The target is a DUF5615 domain-containing protein from Pseudomonadota.

Target sequence: MKFKLDENIGSLGKSVLEADGHDVMTVAEQKLSGSPDDLLYRVCRDEDRVLVTLDHDFGHVLRFPPEAVAGIVILESPGRLTPQAITARMTELAALLRVRPIDRELWIVEPGRVRIRERS

Starting minibinder sequence: MKEILKSMSKKEIIEEIFDFIKEVTGLPDYRVEDILQALIFIMKNGKGSGVRIVDLNGNLEDQKEFDKLVDKVWKKLEKYLGLSDEELIKLIN

Backbone model:
């Protein structure tokens, strides 16, 4: 599947998805670091990429409908998301993707589980 | 309450529902968004919640507790707005 990773996820998170053969780009590689959320959302829509982010703002029901993009993934952890926690969430994302695809849904990846907001 | 709702946009109604969920549950915003999504899903589809909680193998986990919370909030929202199930389902068509 095609993904775009938030600048904060880094190369380790990219490698996790690439190991399963996914097409992965980062915000940094496209010089989109610091872009407004609306611009990043439109770029993901136009590129047909699932957005992977740490920013809960992308979970706002009215602002960022996941059904208008390939999908949205929000990584979540208790406390601060360290690089180790981000890598763990990315590994958990990859694990669920082996069982089912994401298709215009919002996934919130937590330790050991995923909350899925299905398309309406 | 019904008269006030007639003067509100869909966006304003959804924002009022968000505030209501936050007040009655005391949950952080990201959890309130889950419940709001479930209520909107019911309003659009007449059933279901549109929110699934799964383990890493795709099996449902803690789903019953979430569904009970959604049902509780739905009933409280009906009472707050003075609407029947059918009226609430149609609120944001």
């Amino acid at each position: 599947m095609k993904f775009k990773l938030d600048e904060n996820i880094g190369s380790l998170g990219k490698s996790v998805l690439e190991a399963d053969g996914h097409d992965v780009m980062t915000v940094a590689e496209q010089k989109l670091s610091g872009s407004p959320d609306d611009l990043l959302y439109r770029v993901c829509r136009d590129e047909d990429r699932v957005l992977v982010t740490l920013d809960h703002d992308f979970g706002h029901v009215l602002r960022f409908p996941p059904e208008a993009v390939a999908g949205i993934v929000i990584l979540e952890s208790p406390g601060r998301l360290t690089p180790q926690a981000i890598t763990a969430r990315m590994t958990e994302l990859a694990a669920l993707l082996r069982v089912r695809p994401i298709d215009r849904e919002l996934w919130i990846v937590e330790p050991g589980r995923v909350r899925i907001r299905e398309r309406s | 309450m019904k008269e006030i709702l007639k003067s509100m946009s869909k966006k304003e109604i959804i924002e009022e529902i968000f505030d209501f969920i936050k007040e009655v549950t005391g949950l952080p915003d990201y959890r309130v968004e889950d419940i709001l999504q479930a209520l909107i899903f019911i309003m659009k589809n007449g059933k279901g919640s549109g929110v699934r909680i799964v383990d890493l193998n795709g099996n449902l986990e803690d789903q019953k507790e979430f569904d009970k919370l959604v049902d509780k909030v739905w009933k409280k929202l009906e009472k707050y707005l003075g609407l029947s199930d059918e009226e609430l389902i149609k609120l944001i068509n």

All structures are computer models, and all effects on binding are predicted from them rather than measured.

## Variant 1: V54→Q

V54→Q is predicted to weaken binding. In the starting design, V54 lies on a binder strand, packing against target L96, V114 and I116 and forming a backbone hydrogen bond with V114. The variant cannot be placed reliably on the target, but a polar amide is probably a poor match for this hydrophobic patch. The starting design remains the incumbent, the best design so far.

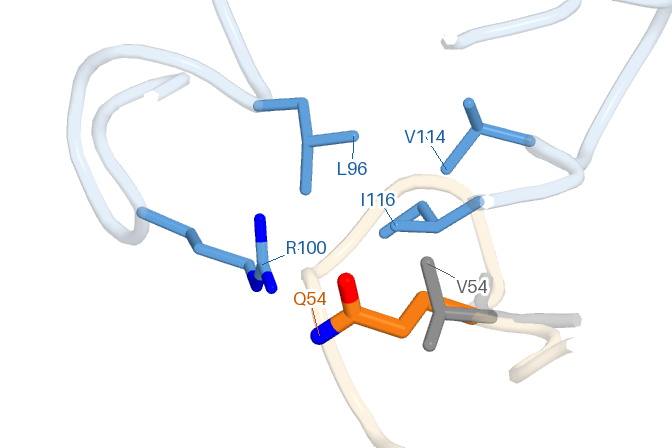
V54→Q beside target L96, R100, V114 and I116, with the old side chain in gray, the new one in orange and target residues in blue. Only one of the repeated predictions is pictured each time, with dashes for its possible hydrogen bonds; the text follows the consensus of the predictions, so the two can differ.

## Variant 2: G50→A

G50→A is expected to hurt and is not kept. G50 sits in the binder loop before the strand, where its backbone hydrogen-bonds to that of target E118. No dependable bound structure emerges for the variant. Glycine can adopt backbone angles that strain other residues, so even a methyl group may disturb this loop.

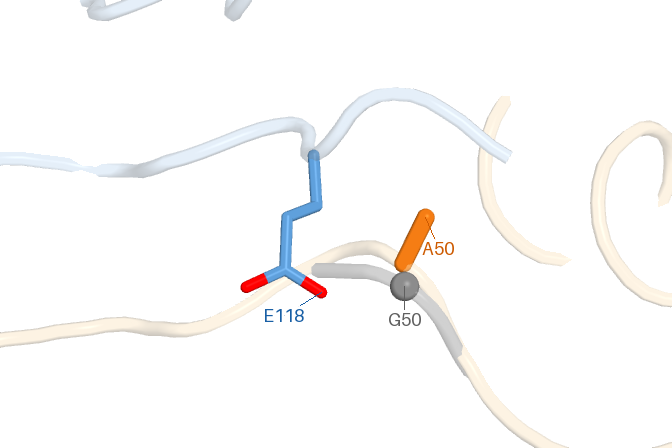
G50→A beside target E118.

## Variant 3: E61→R

E61→R is predicted to improve binding. In the binder loop after the strand, glutamate only grazes target G112 and R113, whereas arginine hydrogen-bonds to the G112 backbone. A longer side chain that can donate hydrogen bonds may explain the gain, despite the positive charge of nearby R113. This variant becomes the incumbent.

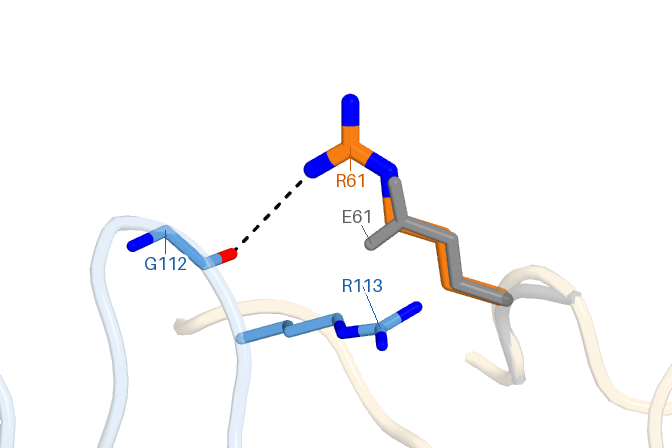
E61→R with target G112 and R113.

## Variant 4: G50→Y

With G50→Y, the design is predicted to bind far worse, so glycine stays. The modelled complex is too uncertain to show what becomes of the backbone bond to target E118. The penalty exceeds that for alanine, suggesting that this loop has little room for an aromatic ring.

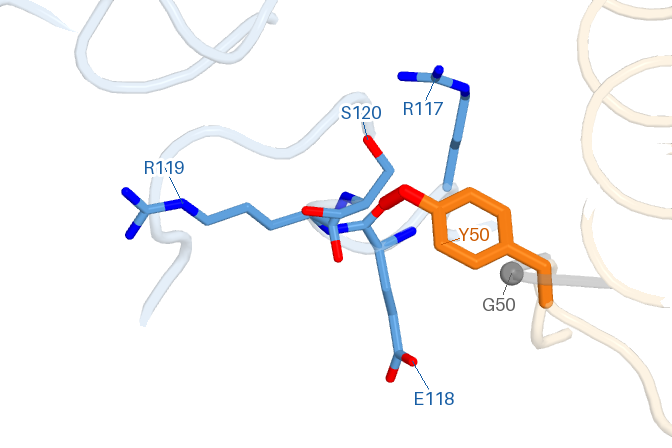
G50→Y with target R117, E118, R119 and S120.

## Variant 5: Q37→A

The predicted effect of Q37→A is positive, and the substitution is carried forward. Both residues pack against target R117 from the binder's third helix. The new contacts arise nearby: binder E33 hydrogen-bonds to the backbone of target V61, and binder L36 packs against that same valine. Shortening the side chain may let the helix settle differently against the target.

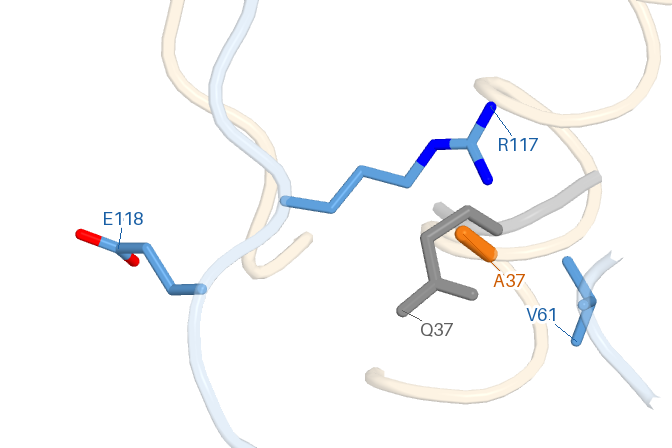
Q37→A with target V61, R117 and E118.

## Variant 6: D34→R + K44→H + L56→Y

D34→R + K44→H + L56→Y is predicted to impair binding severely. On the third helix, D34 forms salt bridges with target R115 and R117. Arginine gives these up, pairing with target E110 and bonding to the P111 backbone while approaching the like charge of R113. Binder H44 packs against target H60, where lysine had only brushed S120. Binder Y56 keeps the leucine's loop contacts with target E92 and G112 and adds hydrogen bonds to both.

The whole binder shifts, making some new contacts but separating its I14 from target L62 and its Y30 from target H56 and E76. Charge reversal at position 34 is a plausible cause, although the substitutions are not tested separately. None is kept.

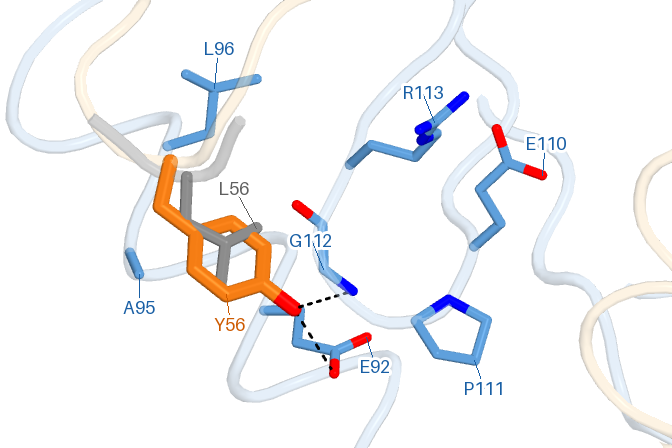
L56→Y among target residues including E92, A95, L96 and G112.

## Variant 7: S7→L + G50→A + K68→E

S7→L + G50→A + K68→E is expected to hurt greatly, and the incumbent stands. Positions 7 and 68, in the binder's first and fourth helices, make no persistent target contact before or after, and A50 here retains the backbone bond to target E118. G50→A is unfavorable alone in variant 2 and probably contributes, but the contacts do not explain so large a loss.

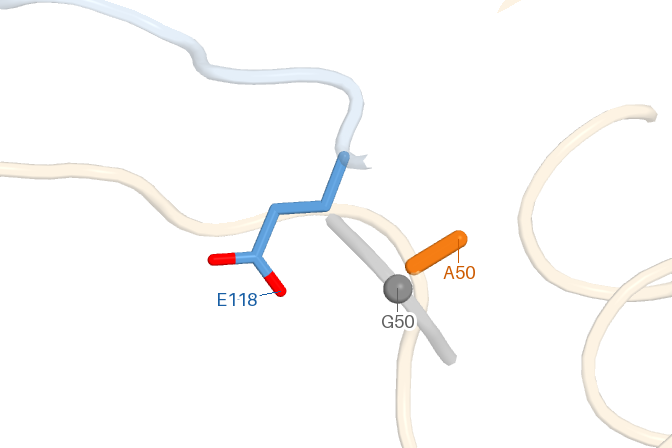
The G50→A substitution of this variant beside target E118.

## Variant 8: N45→Q

N45→Q leaves predicted binding essentially unchanged. Either amide, late in the third helix, makes only glancing contact with target S120, so the extra methylene appears to matter little. The incumbent keeps N45.

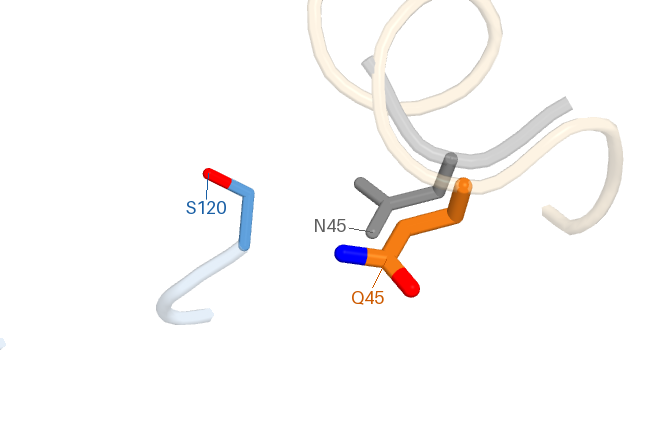
N45→Q near target S120.

## Variant 9: I14→L

I14→L is predicted to weaken binding and is set aside. Leucine still packs against target L62 from the binder's second helix, but binder L36 loses its contact with target V61. The two side chains are isomers, which suggests that the position of the branch matters for the surrounding packing.

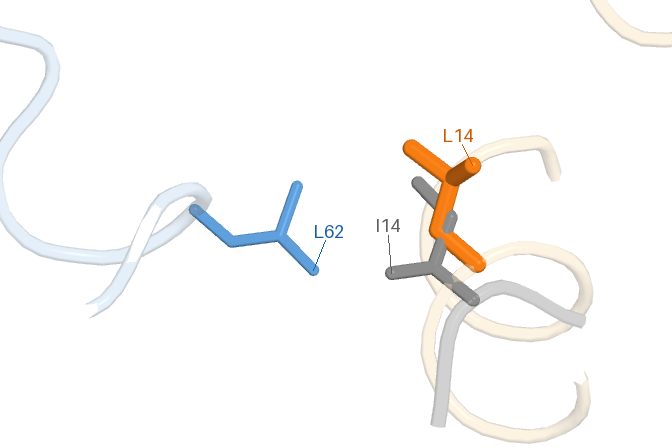
I14→L beside target L62.

## Variant 10: Y30→D

Y30→D is predicted to strengthen binding. Tyrosine, on the third helix, rests against target H56 and E76. Aspartate trades that packing for a salt bridge with target R115, joining binder D34 at this basic patch. The attraction apparently outweighs both the lost packing and the closeness of negatively charged target E76. D30 enters the incumbent.

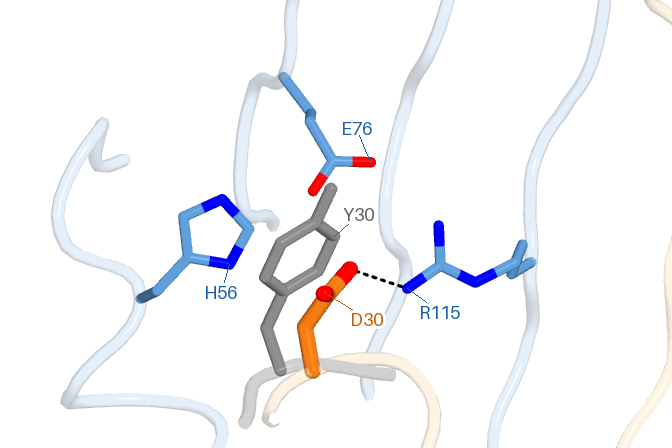
Y30→D with target H56, E76 and R115.

## Variant 11: I53→V

For I53→V the predicted effect is negative, and isoleucine is retained. Both side chains pack against target R113 from the binder strand, so the contacts offer no clear explanation. Valine is smaller by one carbon and may fill the space less well.

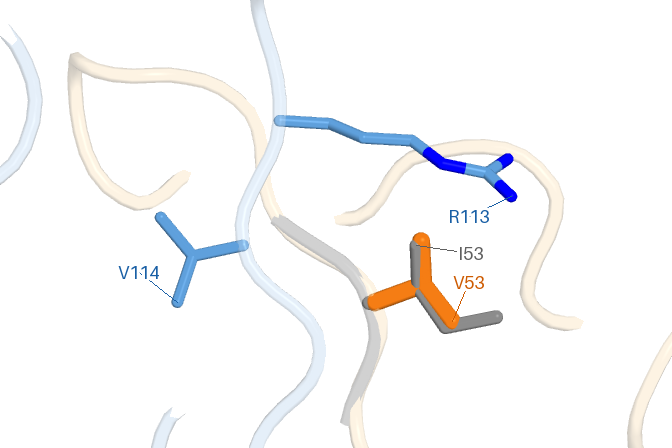
I53→V with target R113 and V114.

## Variant 12: D34→W

D34→W is predicted to weaken binding sharply. Tryptophan spreads over target L106, I108, R115, I116 and R117, but cannot make the aspartate's salt bridges to R115 and R117. Binder D30 also loses its bridge to target R115, and binder K11 and R31 lose packing against target L62 and R115, respectively. New contacts from binder E33 and I53 do not compensate. With variant 6, this suggests that charge pairing matters more here than added surface. The incumbent keeps D34.

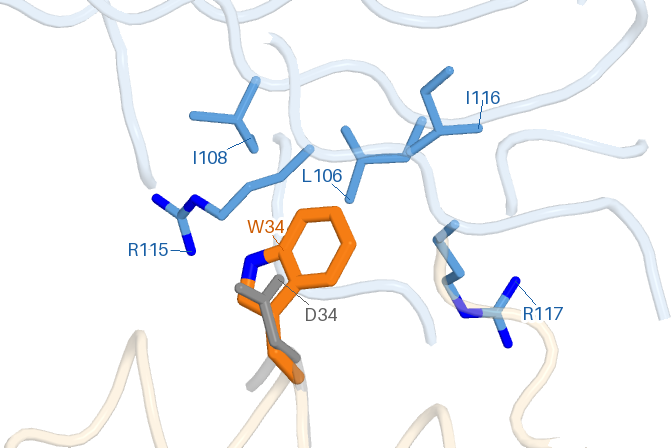
D34→W with target L106, I108, R115, I116 and R117.

## Variant 13: A37→Y + S49→P + R61→V

A37→Y + S49→P + R61→V is expected to help, and all three substitutions pass into the incumbent. Y37 keeps the contact with target R117, extends the packing to target V61 and E118, and hydrogen-bonds to the E118 backbone. Neither residue at binder position 49 engages the target consistently, though proline may stiffen that loop. At binder position 61, valine gives up the bond to target G112 and only skims R113.

Tyrosine makes the most visible gain, but no variant isolates its contribution. Its presence does show that the benefit of alanine in variant 5 need not mean that position 37 must be small.

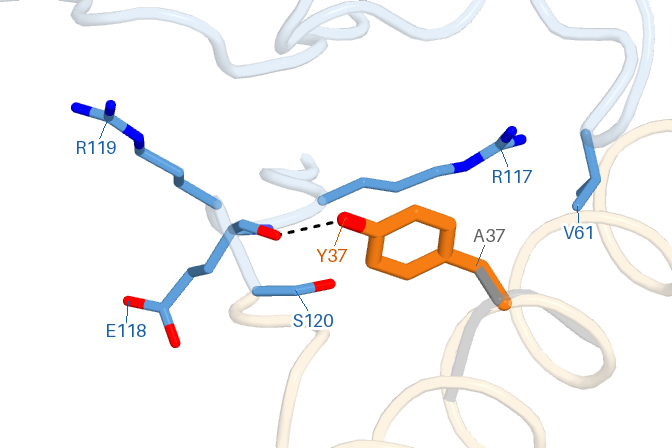
A37→Y with target V61 and R117 through S120.

## Variant 14: F41→R + L56→G + V61→I

The variant carrying F41→R + L56→G + V61→I is predicted to bind worse. On the third helix, R41 exchanges packing against target S120 for a hydrogen bond to the E118 backbone. G56 loses the leucine's packing against target E92 and G112 and scarcely reaches A95, L96 and V99. Binder I61 gains packing with target R113, as does binder E33 with target V61, but binder K11 and Y37 no longer pack against target L62 and E118, respectively. Removing two large hydrophobic side chains may outweigh the gains, though their effects cannot be separated. The incumbent is unchanged.

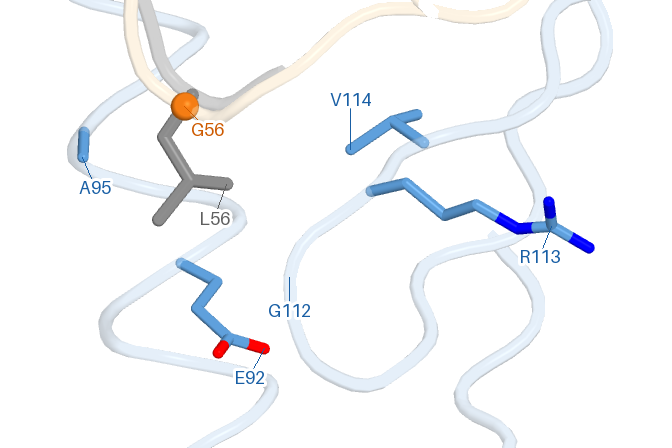
L56→G with target E92, A95, G112, R113 and V114.

## Variant 15: G50→S

G50→S is predicted to impair binding and is dropped. The backbone bond to target E118 survives, but binder Y37 loses its packing against that residue. As with alanine and tyrosine, a side chain here may distort or crowd the loop.

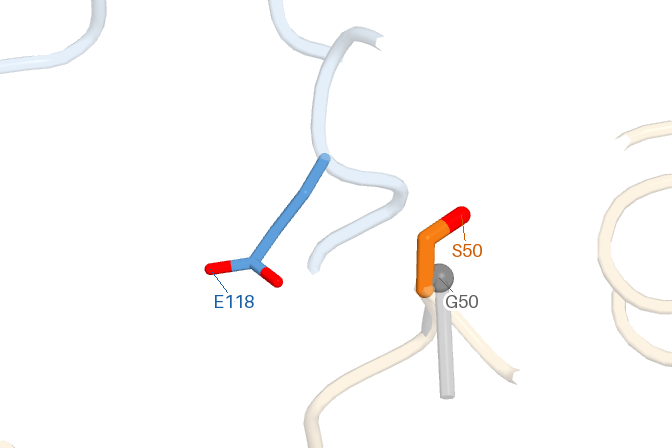
G50→S beside target E118.

## Variant 16: E33→Q + L36→F + I53→W

E33→Q + L36→F + I53→W is expected to hurt. On the third helix, Q33 preserves the hydrogen bond to the backbone of target V61, while F36 extends the leucine's packing from target V61 to L62. On the strand, W53 packs against target R113 and R115, which isoleucine touches only lightly in this incumbent. Binder V61 gains packing against target R113, but binder K11 loses target L62. The larger rings may crowd their neighbors, although the contacts identify no single cause. The incumbent stands.

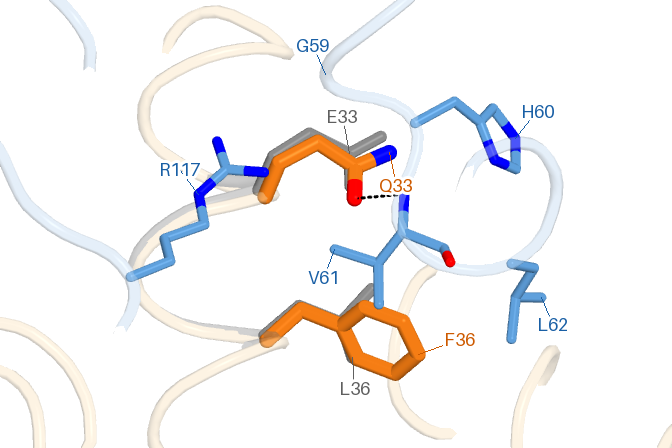
E33→Q and L36→F with target G59, H60, V61, L62 and R117.

## The resulting design

The best design is variant 13, which is predicted to bind far better than the start and has a confidently modelled interface. Its net changes are Y30→D + Q37→Y + S49→P + E61→V.

Final sequence: MKEILKSMSKKEIIEEIFDFIKEVTGLPDDRVEDILYALIFIMKNGKGPGVRIVDLNGNLVDQKEFDKLVDKVWKKLEKYLGLSDEELIKLIN

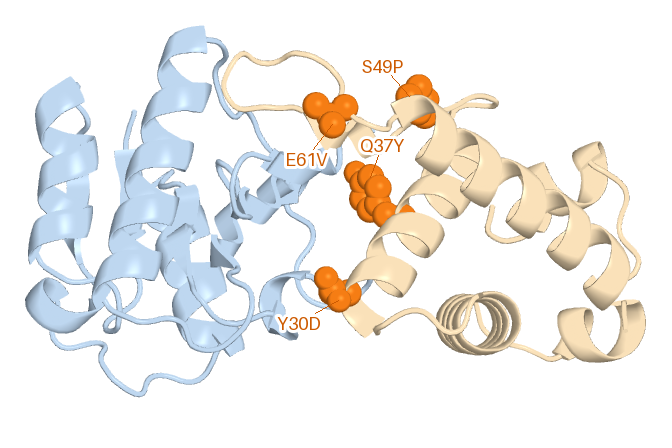
The whole final complex, with the target in pale blue, the binder in pale orange and side chains that differ from the start as orange spheres.

## What the predictions favor

The predictions favor a binder that pairs its backbone with the target's C-terminal segment: binder G50 with E118, R52 with I116, and V54 with V114. Glycine is preferred at position 50, isoleucine over valine at 53, and a hydrophobic side chain at 54, facing target L96, V114 and I116.

On the third helix, acidic residues at 30 and 34 complement the basic patch of target R115 and R117. Binder R52 and D62 add salt bridges to target E118 and R113, respectively, although neither is varied. Binder K11, I14, L36 and Y37 cover target V61 and L62, with E33 bonding to the backbone there, while binder F41 and L56 supply further packing.

The changes to avoid are a side chain at 50, a polar replacement at 54, loss of the negative charge at 34, and altered branching at 14. Added bulk is no guarantee either: several variants gain contacts through larger side chains, lose established ones, and are predicted to bind worse.